Mutations in a minibinder against the deamidase CheD

The target is the probable bacterial chemoreceptor glutamine deamidase CheD: MMPTVLPRLKKCYLKPGEVLLATEPSLITTVLGSCLSVTMRHKASGMSIICHAVMPARADAREEIKGNAFLYVDSSLQWMIDRYAEKSIRMRDIEVKMFGGAALFQDPASLQRDASVGQKNIDAATAFLKKHRINLAAWNVGGSRGRKLIFNTETGEVLAKFITKAEISLINCGGKK

The starting binder has 63 residues in three helices: DEEIDSLLEQYVYQILVGLGTKDKKKARKFAEKYFKKLPEIKFDEETIKKFDEYFEKYKDYVK

Predicted structure:
């Protein structure tokens, strides 16, 4: 007799500048360099949302952004919490995790001033979550390497693995897999 | 491969937004300097083709 057979999960790939709302058990894969993903999961309803934001925020309200607002951390996170609010789901009942933000790309506009795009993404997300009193259940951010994420919406587990080709190419670096 | 391609896409958009330019030559010159520092990306003929594809995709997203 076979033990418990796990349900068949829907496989999804999340591209830069997308936000995915899942209401059925799903495995959502995305690859992050300096981009940032935040996962949100409400176990009772089965409603999960994940973003893949590329730039930190539309900090300059005078600057028009043509195209997809989901390329930005603040716009993505705002849209995500609004989806839960529409269903009268409190953020205290949402499991929230954050990943990405590697220091792989220096922002050309800030060459004479400050932090990498990755760090700016982390800071933008952190500030947003603090403003809305949202606690992180887990995080794996920063560093110098890209990450492949697999978000299992059924269990809430997020596997974050450094990109395999990068580890192999960088010579054997003491068990970094 | 898909992982490297996804990273390239992210970086092209970030370059376009950061430089604020629709000048492909200027953006490519910056990308060549930047991508040489990334062990995951070889700036070869295939990568240049992908750069051009993502540049065209995103160039109208900047002013």
């Amino acid at each position: 007799m076979m033990p418990t057979v796990l349900p068949r999960l829907k496989k999804c790939y999340l591209k830069p500048g997308e936000v995915l709302l899942a209401t059925e058990p799903s495995l959502i894969t995305t690859v992050l360099g300096s981009c940032l993903s935040v996962t949100m999961r409400h176990k009772a309803s089965g409603m999960s949302i994940i973003c893949h934001a590329v730039m930190p925020a539309r900090a300059d309200a005078r600057e028009e952004i043509k195209g997809n607002a989901f390329l930005y951390v603040d716009s993505s996170l705002q849209w995500m919490i609004d989806r839960y609010a529409e269903k009268s789901i409190r953020m205290r009942d949402i499991e929230v995790k954050m990943f990405g933000g590697a220091a792989l790309f220096q922002d050309p506009a800030s060459l004479q001033r400050d932090a990498s795009v990755g760090q700016k993404n982390i800071d933008a997300a952190t500030a947003f979550l603090k403003k809305h009193r949202i606690n992180l259940a887990a995080w794996n951010v920063g560093g110098s390497r890209g990450r492949k994420l697999i978000f299992n919406t059924e269990t809430g587990e997020v596997l974050a693995k450094f990109i395999t080709k990068a580890e192999i190419s960088l010579i054997n670096c003491g068990g970094k897999k | 491969d898909e992982e490297i391609d996804s990273l390239l896409e992210q970086y092209v958009y970030q370059i376009l937004v950061g430089l604020g330019t629709k000048d492909k030559k200027k953006a490519r010159k910056f990308a060549e300097k930047y991508f040489k520092k990334l062990p995951e990306i070889k700036f070869d003929e295939e990568t240049i083709k992908k750069f051009d594809e993502y540049f065209e995709k995103y160039k109208d997203y900047v002013k």

The binder's first helix lies across a site made largely of CheD loops. Near its beginning are target Val31 and Lys148; farther along come the exposed backbone around Gly33 and Ser34, then hydrophobic surfaces at Leu104 and Phe105 and at Val54, Met55 and Leu71. All structures and binding outcomes here are computed by a prediction model, not measured. Each variant is compared with its parent, the best design so far.

The combination p.Asp1Glu/p.Ser6Glu/p.Gln10Ile makes predicted binding weaker. In the parent, binder Ser6 rests on target Val31, while Gln10 lies against target Pro16 and Cys35 and hydrogen-bonds to the backbone of Val31 and Gly33. Asp1 has no steady partner. The variant cannot be placed with confidence. Isoleucine's side chain cannot form those bonds, a plausible cause, although the mutations are not separated.

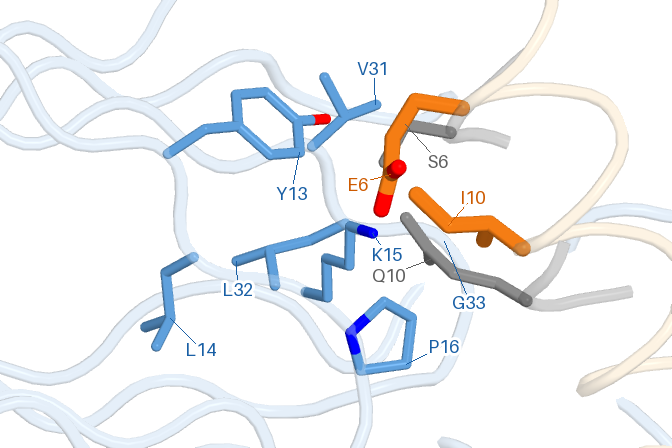
Binder p.Gln10Ile and p.Ser6Glu near target Pro16, Val31 and Gly33, with old side chains gray, new ones orange and target residues blue. The close-ups each come from a single predicted structure, whose polar contacts are dashed; the discussion ignores those that don't recur across predictions.

Introducing p.Glu9Asp/p.Gly18Arg/p.Lys63Gln yields a binder predicted to grip the target far more firmly, and it becomes the parent. Binder residue 9 stays against target Pro16, residue 63 gives up its contact with Glu64, and Arg18 only grazes Ala109, Ser110 and Arg113, much as glycine grazed that loop. The pose shifts, bringing binder Ile4 onto target Ile171, Ser6 onto Pro16 and Gln10 onto Leu32. Replacing glycine may steady the helix, but no single mutation can take the credit.

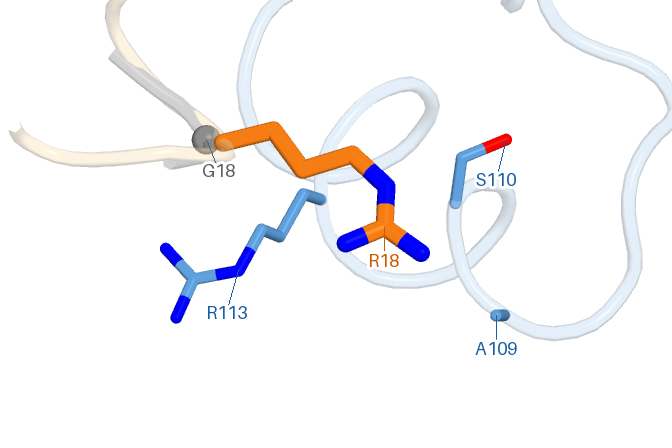
Binder p.Gly18Arg near target Ala109, Ser110 and Arg113, with the old binder laid onto the new pose.

The p.Tyr13Phe variant is an impaired binder in the prediction. The binder's ring keeps target Val54 and Met55 but trades Val117 for Leu71. The pose moves, and the start of the helix loses contact with the target's own Tyr13 and Ile171. The missing hydroxyl had no evident hydrogen bond to CheD, so its role may be to help seat the ring.

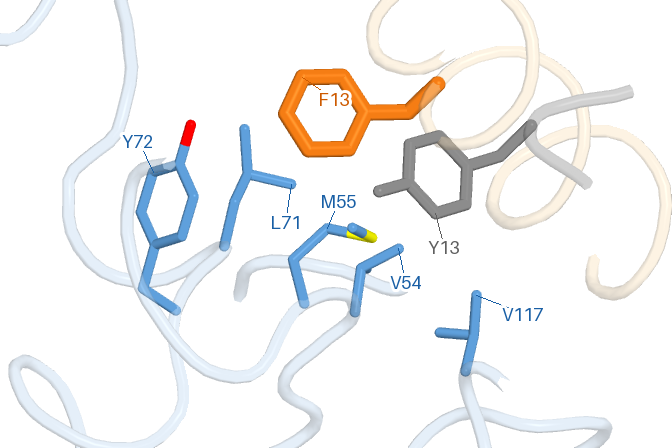
Binder p.Tyr13Phe among target Val54, Met55, Leu71 and Val117.

With p.Glu2Asn, the predicted hold is tighter, and the mutation is kept. Both binder residues lie against target Tyr13 and hydrogen-bond to it through their backbone, so the contacts do not explain the gain. Asparagine is good at capping the start of a helix, which may contribute.

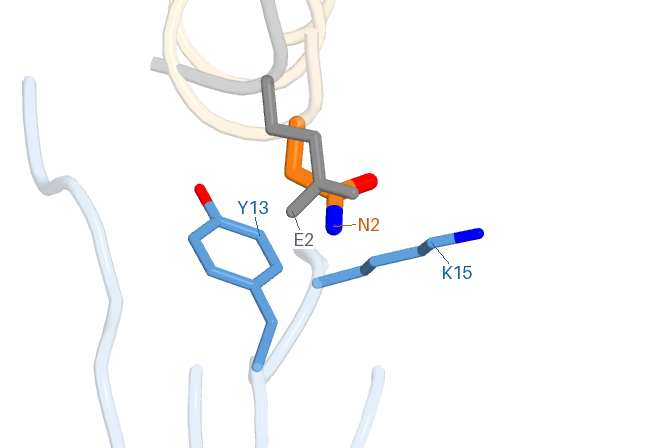
Binder p.Glu2Asn beside target Tyr13 and Lys15.

The pair p.Glu3Asp/p.Leu38Lys makes modelled binding stronger, and both are carried forward. Binder Asp3 retains glutamate's contact with target Val31 and its salt bridge to Lys148, and adds backbone and side-chain hydrogen bonds to target Tyr13. Binder residue 38 loses a glancing contact with target Lys165. The shorter acid seems suited to reaching both polar partners, though its effect is not isolated here.

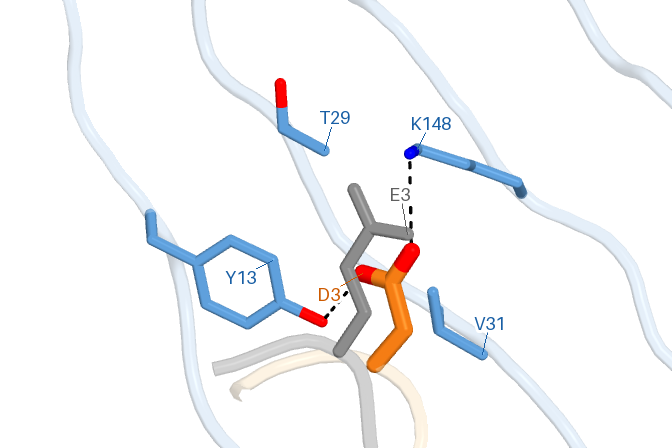
Binder p.Glu3Asp with target Tyr13, Val31 and Lys148.

Making p.Phe35Met/p.Lys57Arg gives a binder expected to grip less firmly than the parent. Neither residue at binder position 35 touches CheD steadily. Binder Lys57 donates a hydrogen bond to the backbone of target Pro16, which arginine fails to keep, and Arg18 loses the salt bridge it has by now formed with target Asp107. Either the lost bonds or altered packing within the binder could be responsible.

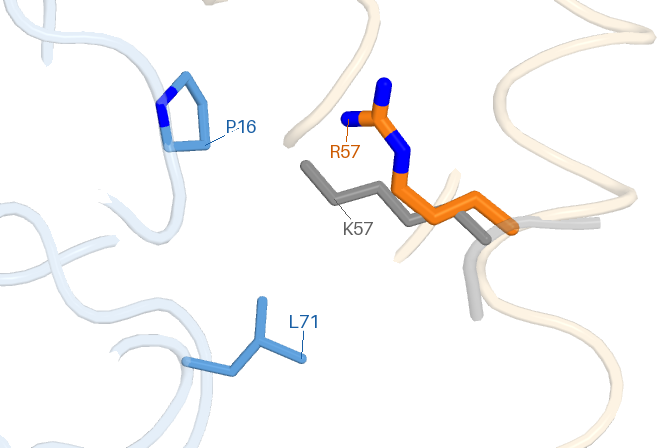
Binder p.Lys57Arg near target Pro16 and Leu71.

For p.Arg18Ile/p.Tyr34Leu, the computed verdict is an impaired binder. Both binder positions still touch target Phe105, but isoleucine cannot reproduce Arg18's salt bridge to Asp107 or its hydrogen bond to Ser110. Binder Phe30 also comes away from Phe105. This loop seems to favor polar partners alongside hydrophobic ones, although losing the ring at 34 may matter too.

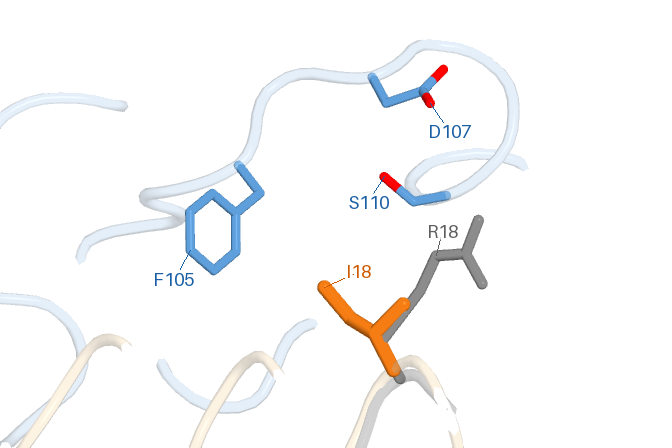
Binder p.Arg18Ile beside target Phe105, Asp107 and Ser110.

After p.Ala27Val/p.Pro39Tyr, the modelled hold is tighter, and this variant becomes the parent. Binder position 27 stays clear of CheD. Tyr39 reaches the target's helical Ile168, where proline had no steady contact, while binder Leu7 lets go of that isoleucine and Gln14 gains a hydrogen bond to target Ser34. An aromatic ring suits an exposed aliphatic side chain, but valine could also help from within the binder.

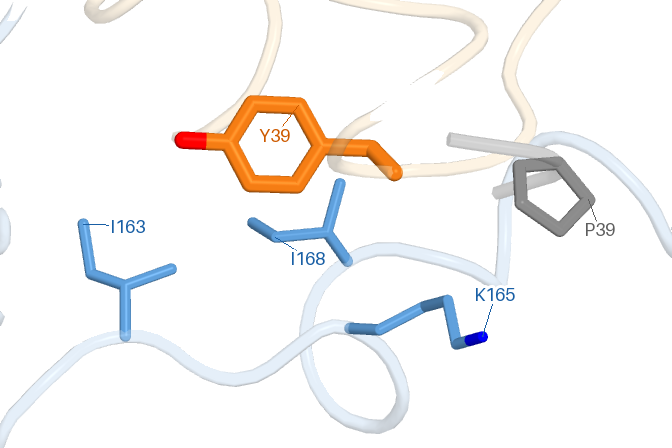
Binder p.Pro39Tyr near target Ile163, Lys165 and Ile168, with the old binder laid onto the new pose.

The mutation p.Asp1Ser makes no appreciable difference to predicted binding, and the parent stays. Either binder residue rests on target Ile171. That partner is hydrophobic, so the aspartate's charge probably adds little.

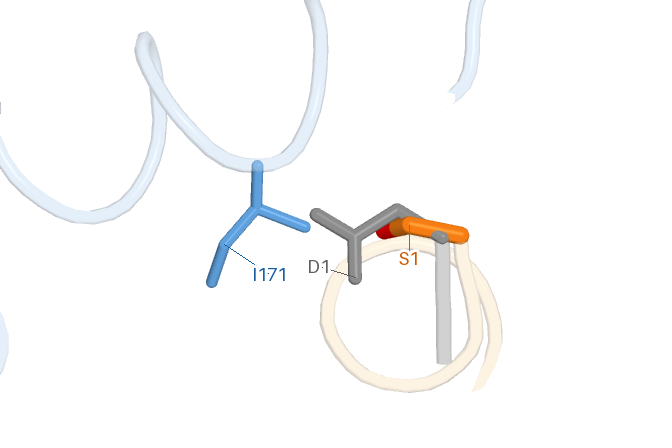
Binder p.Asp1Ser against target Ile171.

Substituting p.Glu40Asp yields a binder predicted to grip about as firmly as the parent, and it is not adopted. The shorter binder side chain still touches target Lys165 but loses the salt bridge. Ion pairs at the rim of an interface compete with water, which may be why this one appears dispensable.

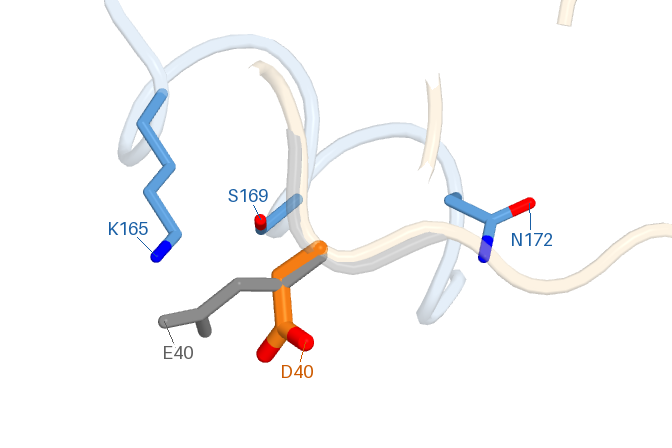
Binder p.Glu40Asp near target Lys165, Ser169 and Asn172.

The p.Asp3Glu/p.Tyr61Phe variant comes out as a severely impaired binder in the model. Binder Glu3 keeps the salt bridge to target Lys148 but loses the hydrogen bonds to target Tyr13. Binder Phe61 remains on target Met55 and Leu71, but loses Tyr72 and, lacking a hydroxyl, the bond to the Lys66 backbone. Polar anchors go at both sites, and this variant alone cannot apportion the cost.

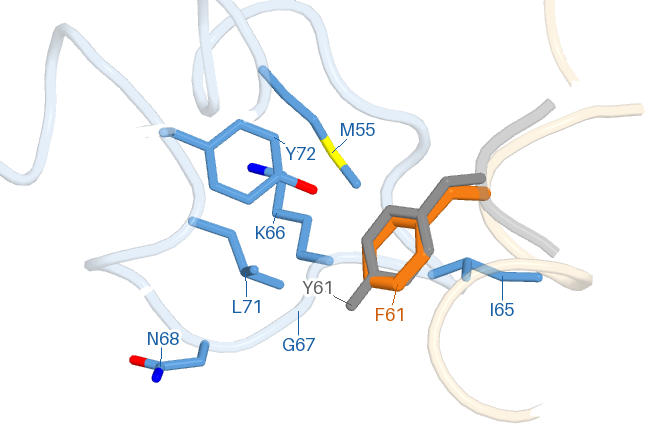
Binder p.Tyr61Phe among target Met55, Lys66, Leu71 and Tyr72.

With p.Lys38Pro, the predicted hold is much looser. Binder residue 38 merely brushes target Lys165 either way, but it sits in the second helix, and proline has no backbone NH to offer a helix. Local distortion is a reasonable inference, since binder Glu40 loses its packing against Lys165 and Leu7 leaves target Ile163.

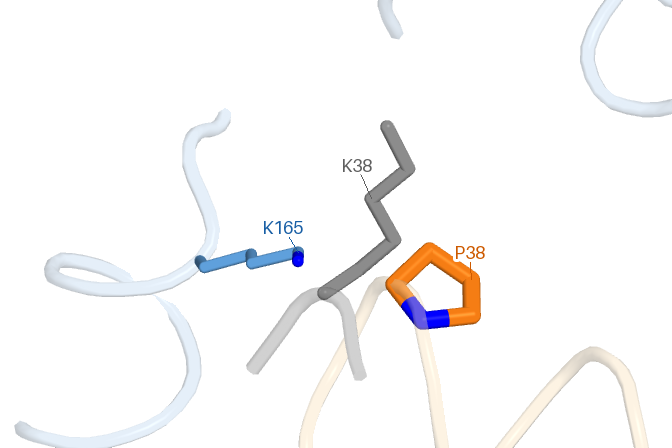
Binder p.Lys38Pro near target Lys165.

The mutation p.Lys57Leu makes computed binding much weaker. In this parent, binder Lys57 only skims target Pro16 and Leu71, and leucine has no steady contact. Elsewhere, binder Ser6 leaves target Tyr13 for the Val31 backbone. These small changes do not account for so large a drop, though the variant carrying arginine here also fared worse, suggesting something particular to lysine.

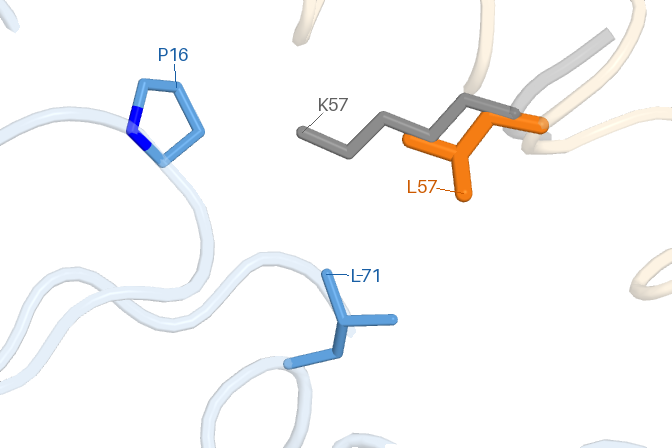
Binder p.Lys57Leu near target Pro16 and Leu71.

Combining p.Asp1Asn/p.Gln14Lys produces a binder expected to grip far less firmly, with no reliable placement on CheD. In the parent, binder Asp1 touches target Ile171, while Gln14 sits between target Ser34 and Phe105 and hydrogen-bonds to the serine. Since position 1 accepted serine, the likelier trouble is a long, charged lysine in the middle of the interface.

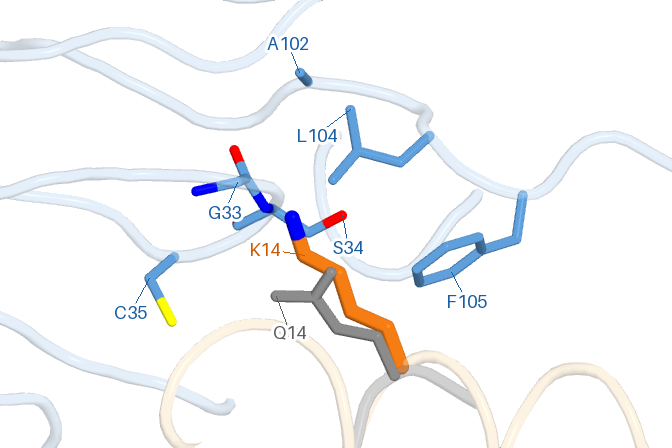
Binder p.Gln14Lys near target Ser34, Leu104 and Phe105, with the variant laid onto the parent's pose.

The prediction for p.Tyr11Gln/p.Tyr58Ala is an impaired binder. Binder Gln11 still reaches target Leu104 and Phe105, whereas Ala58 gives up the tyrosine's packing on Val54, Met55 and Leu71. Binder Tyr13 and Tyr61 also leave Met55. Thinning the aromatic cover of that patch is a plausible cause, though the ring at 11 goes at the same time.

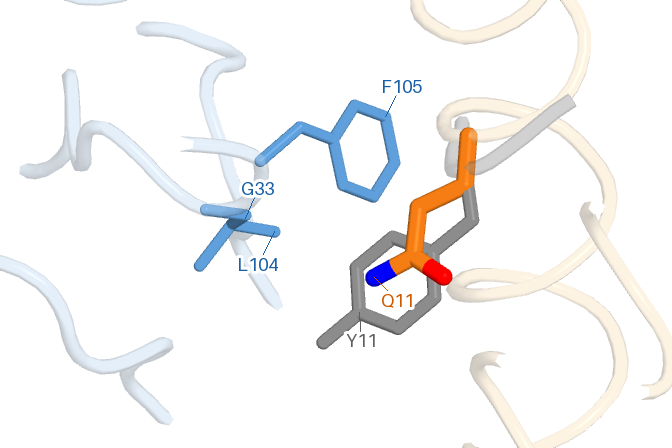
Binder p.Tyr11Gln beside target Gly33, Leu104 and Phe105.

With p.Asp3Glu alone, the modelled hold is much looser. Binder Glu3 retains target Val31 and the Lys148 salt bridge but loses the bonds to target Tyr13, and binder Arg18 loses its bond to the Phe105 backbone. New hydrogen bonds from binder Ser6 and Gln10 apparently do not compensate. One extra methylene is thus costly in this parent, and could by itself explain the drop seen alongside Phe61.

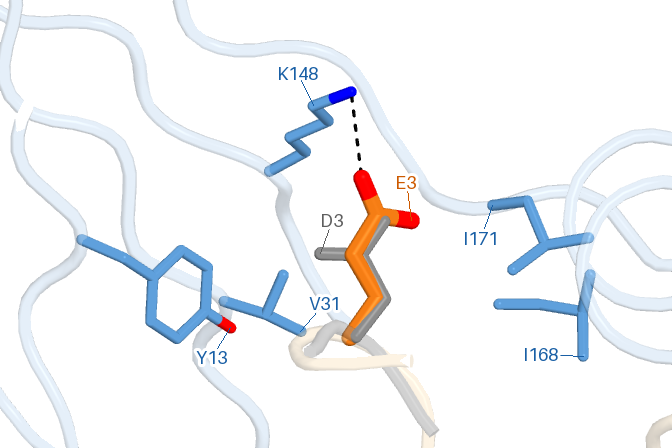
Binder p.Asp3Glu with target Tyr13, Val31 and Lys148.

The combination p.Asp1Asn/p.Asp3Glu/p.Gln14Ala leaves predicted binding about the same, and the parent stays. Binder Asn1 remains on target Ile171, Glu3 again loses target Tyr13, and Ala14 keeps Phe105 but gives up Ser34. The accompanying mutations evidently offset Glu3, though the contacts do not show how. The advantage of Asp3 therefore depends on context, and Gln14's hydrogen bond is not essential.

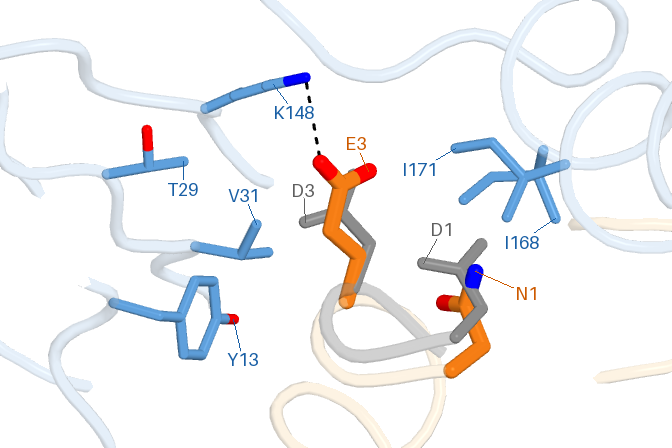
Binder p.Asp3Glu and p.Asp1Asn near target Tyr13, Lys148 and Ile171.

The best design carries p.Glu2Asn/p.Glu3Asp/p.Glu9Asp/p.Gly18Arg/p.Ala27Val/p.Leu38Lys/p.Pro39Tyr/p.Lys63Gln. It has a confidently modelled interface and is predicted to bind far better than the start: DNDIDSLLDQYVYQILVRLGTKDKKKVRKFAEKYFKKKYEIKFDEETIKKFDEYFEKYKDYVQ

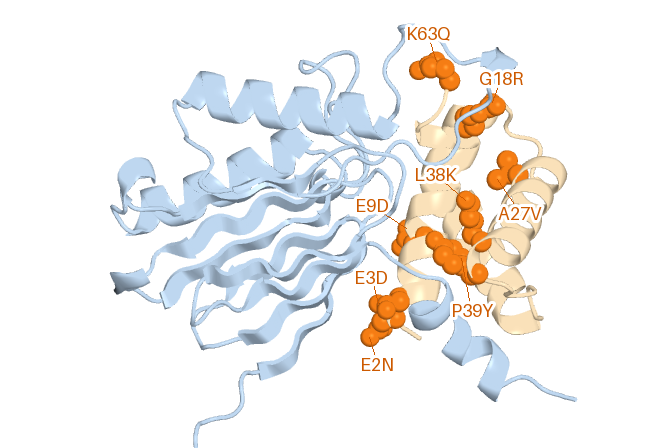
The final complex, with the target pale blue, the binder pale orange and side chains that differ from the start as orange spheres.

The predictions favor a first helix with polar anchors along its length. Binder Asn2 and Asp3 engage target Tyr13, with Asp3 also pairing with Lys148. Binder Gln10 bonds to the target backbone at Val31 and Gly33, and Arg18 meets Phe105 and Asp107. Around these, the models favor aromatic cover: binder Tyr13, Tyr58 and Tyr61 on the target patch around Met55, Tyr11, Phe30 and Tyr34 on Phe105, and Tyr39 on Ile168. Much of this rests on combined mutations and modelled contacts, with single mutations supporting Asn2, Asp3, Tyr13 and Lys57.

Binder positions 1 and 40 tolerate modest polar substitutions, and 14 accepts alanine in at least one combination. The predictions argue against proline at 38, leucine at 57, phenylalanine at 13 and an unaccompanied glutamate at 3 and, less directly, against lysine at 14 or hydrophobic replacements at 10 and 18.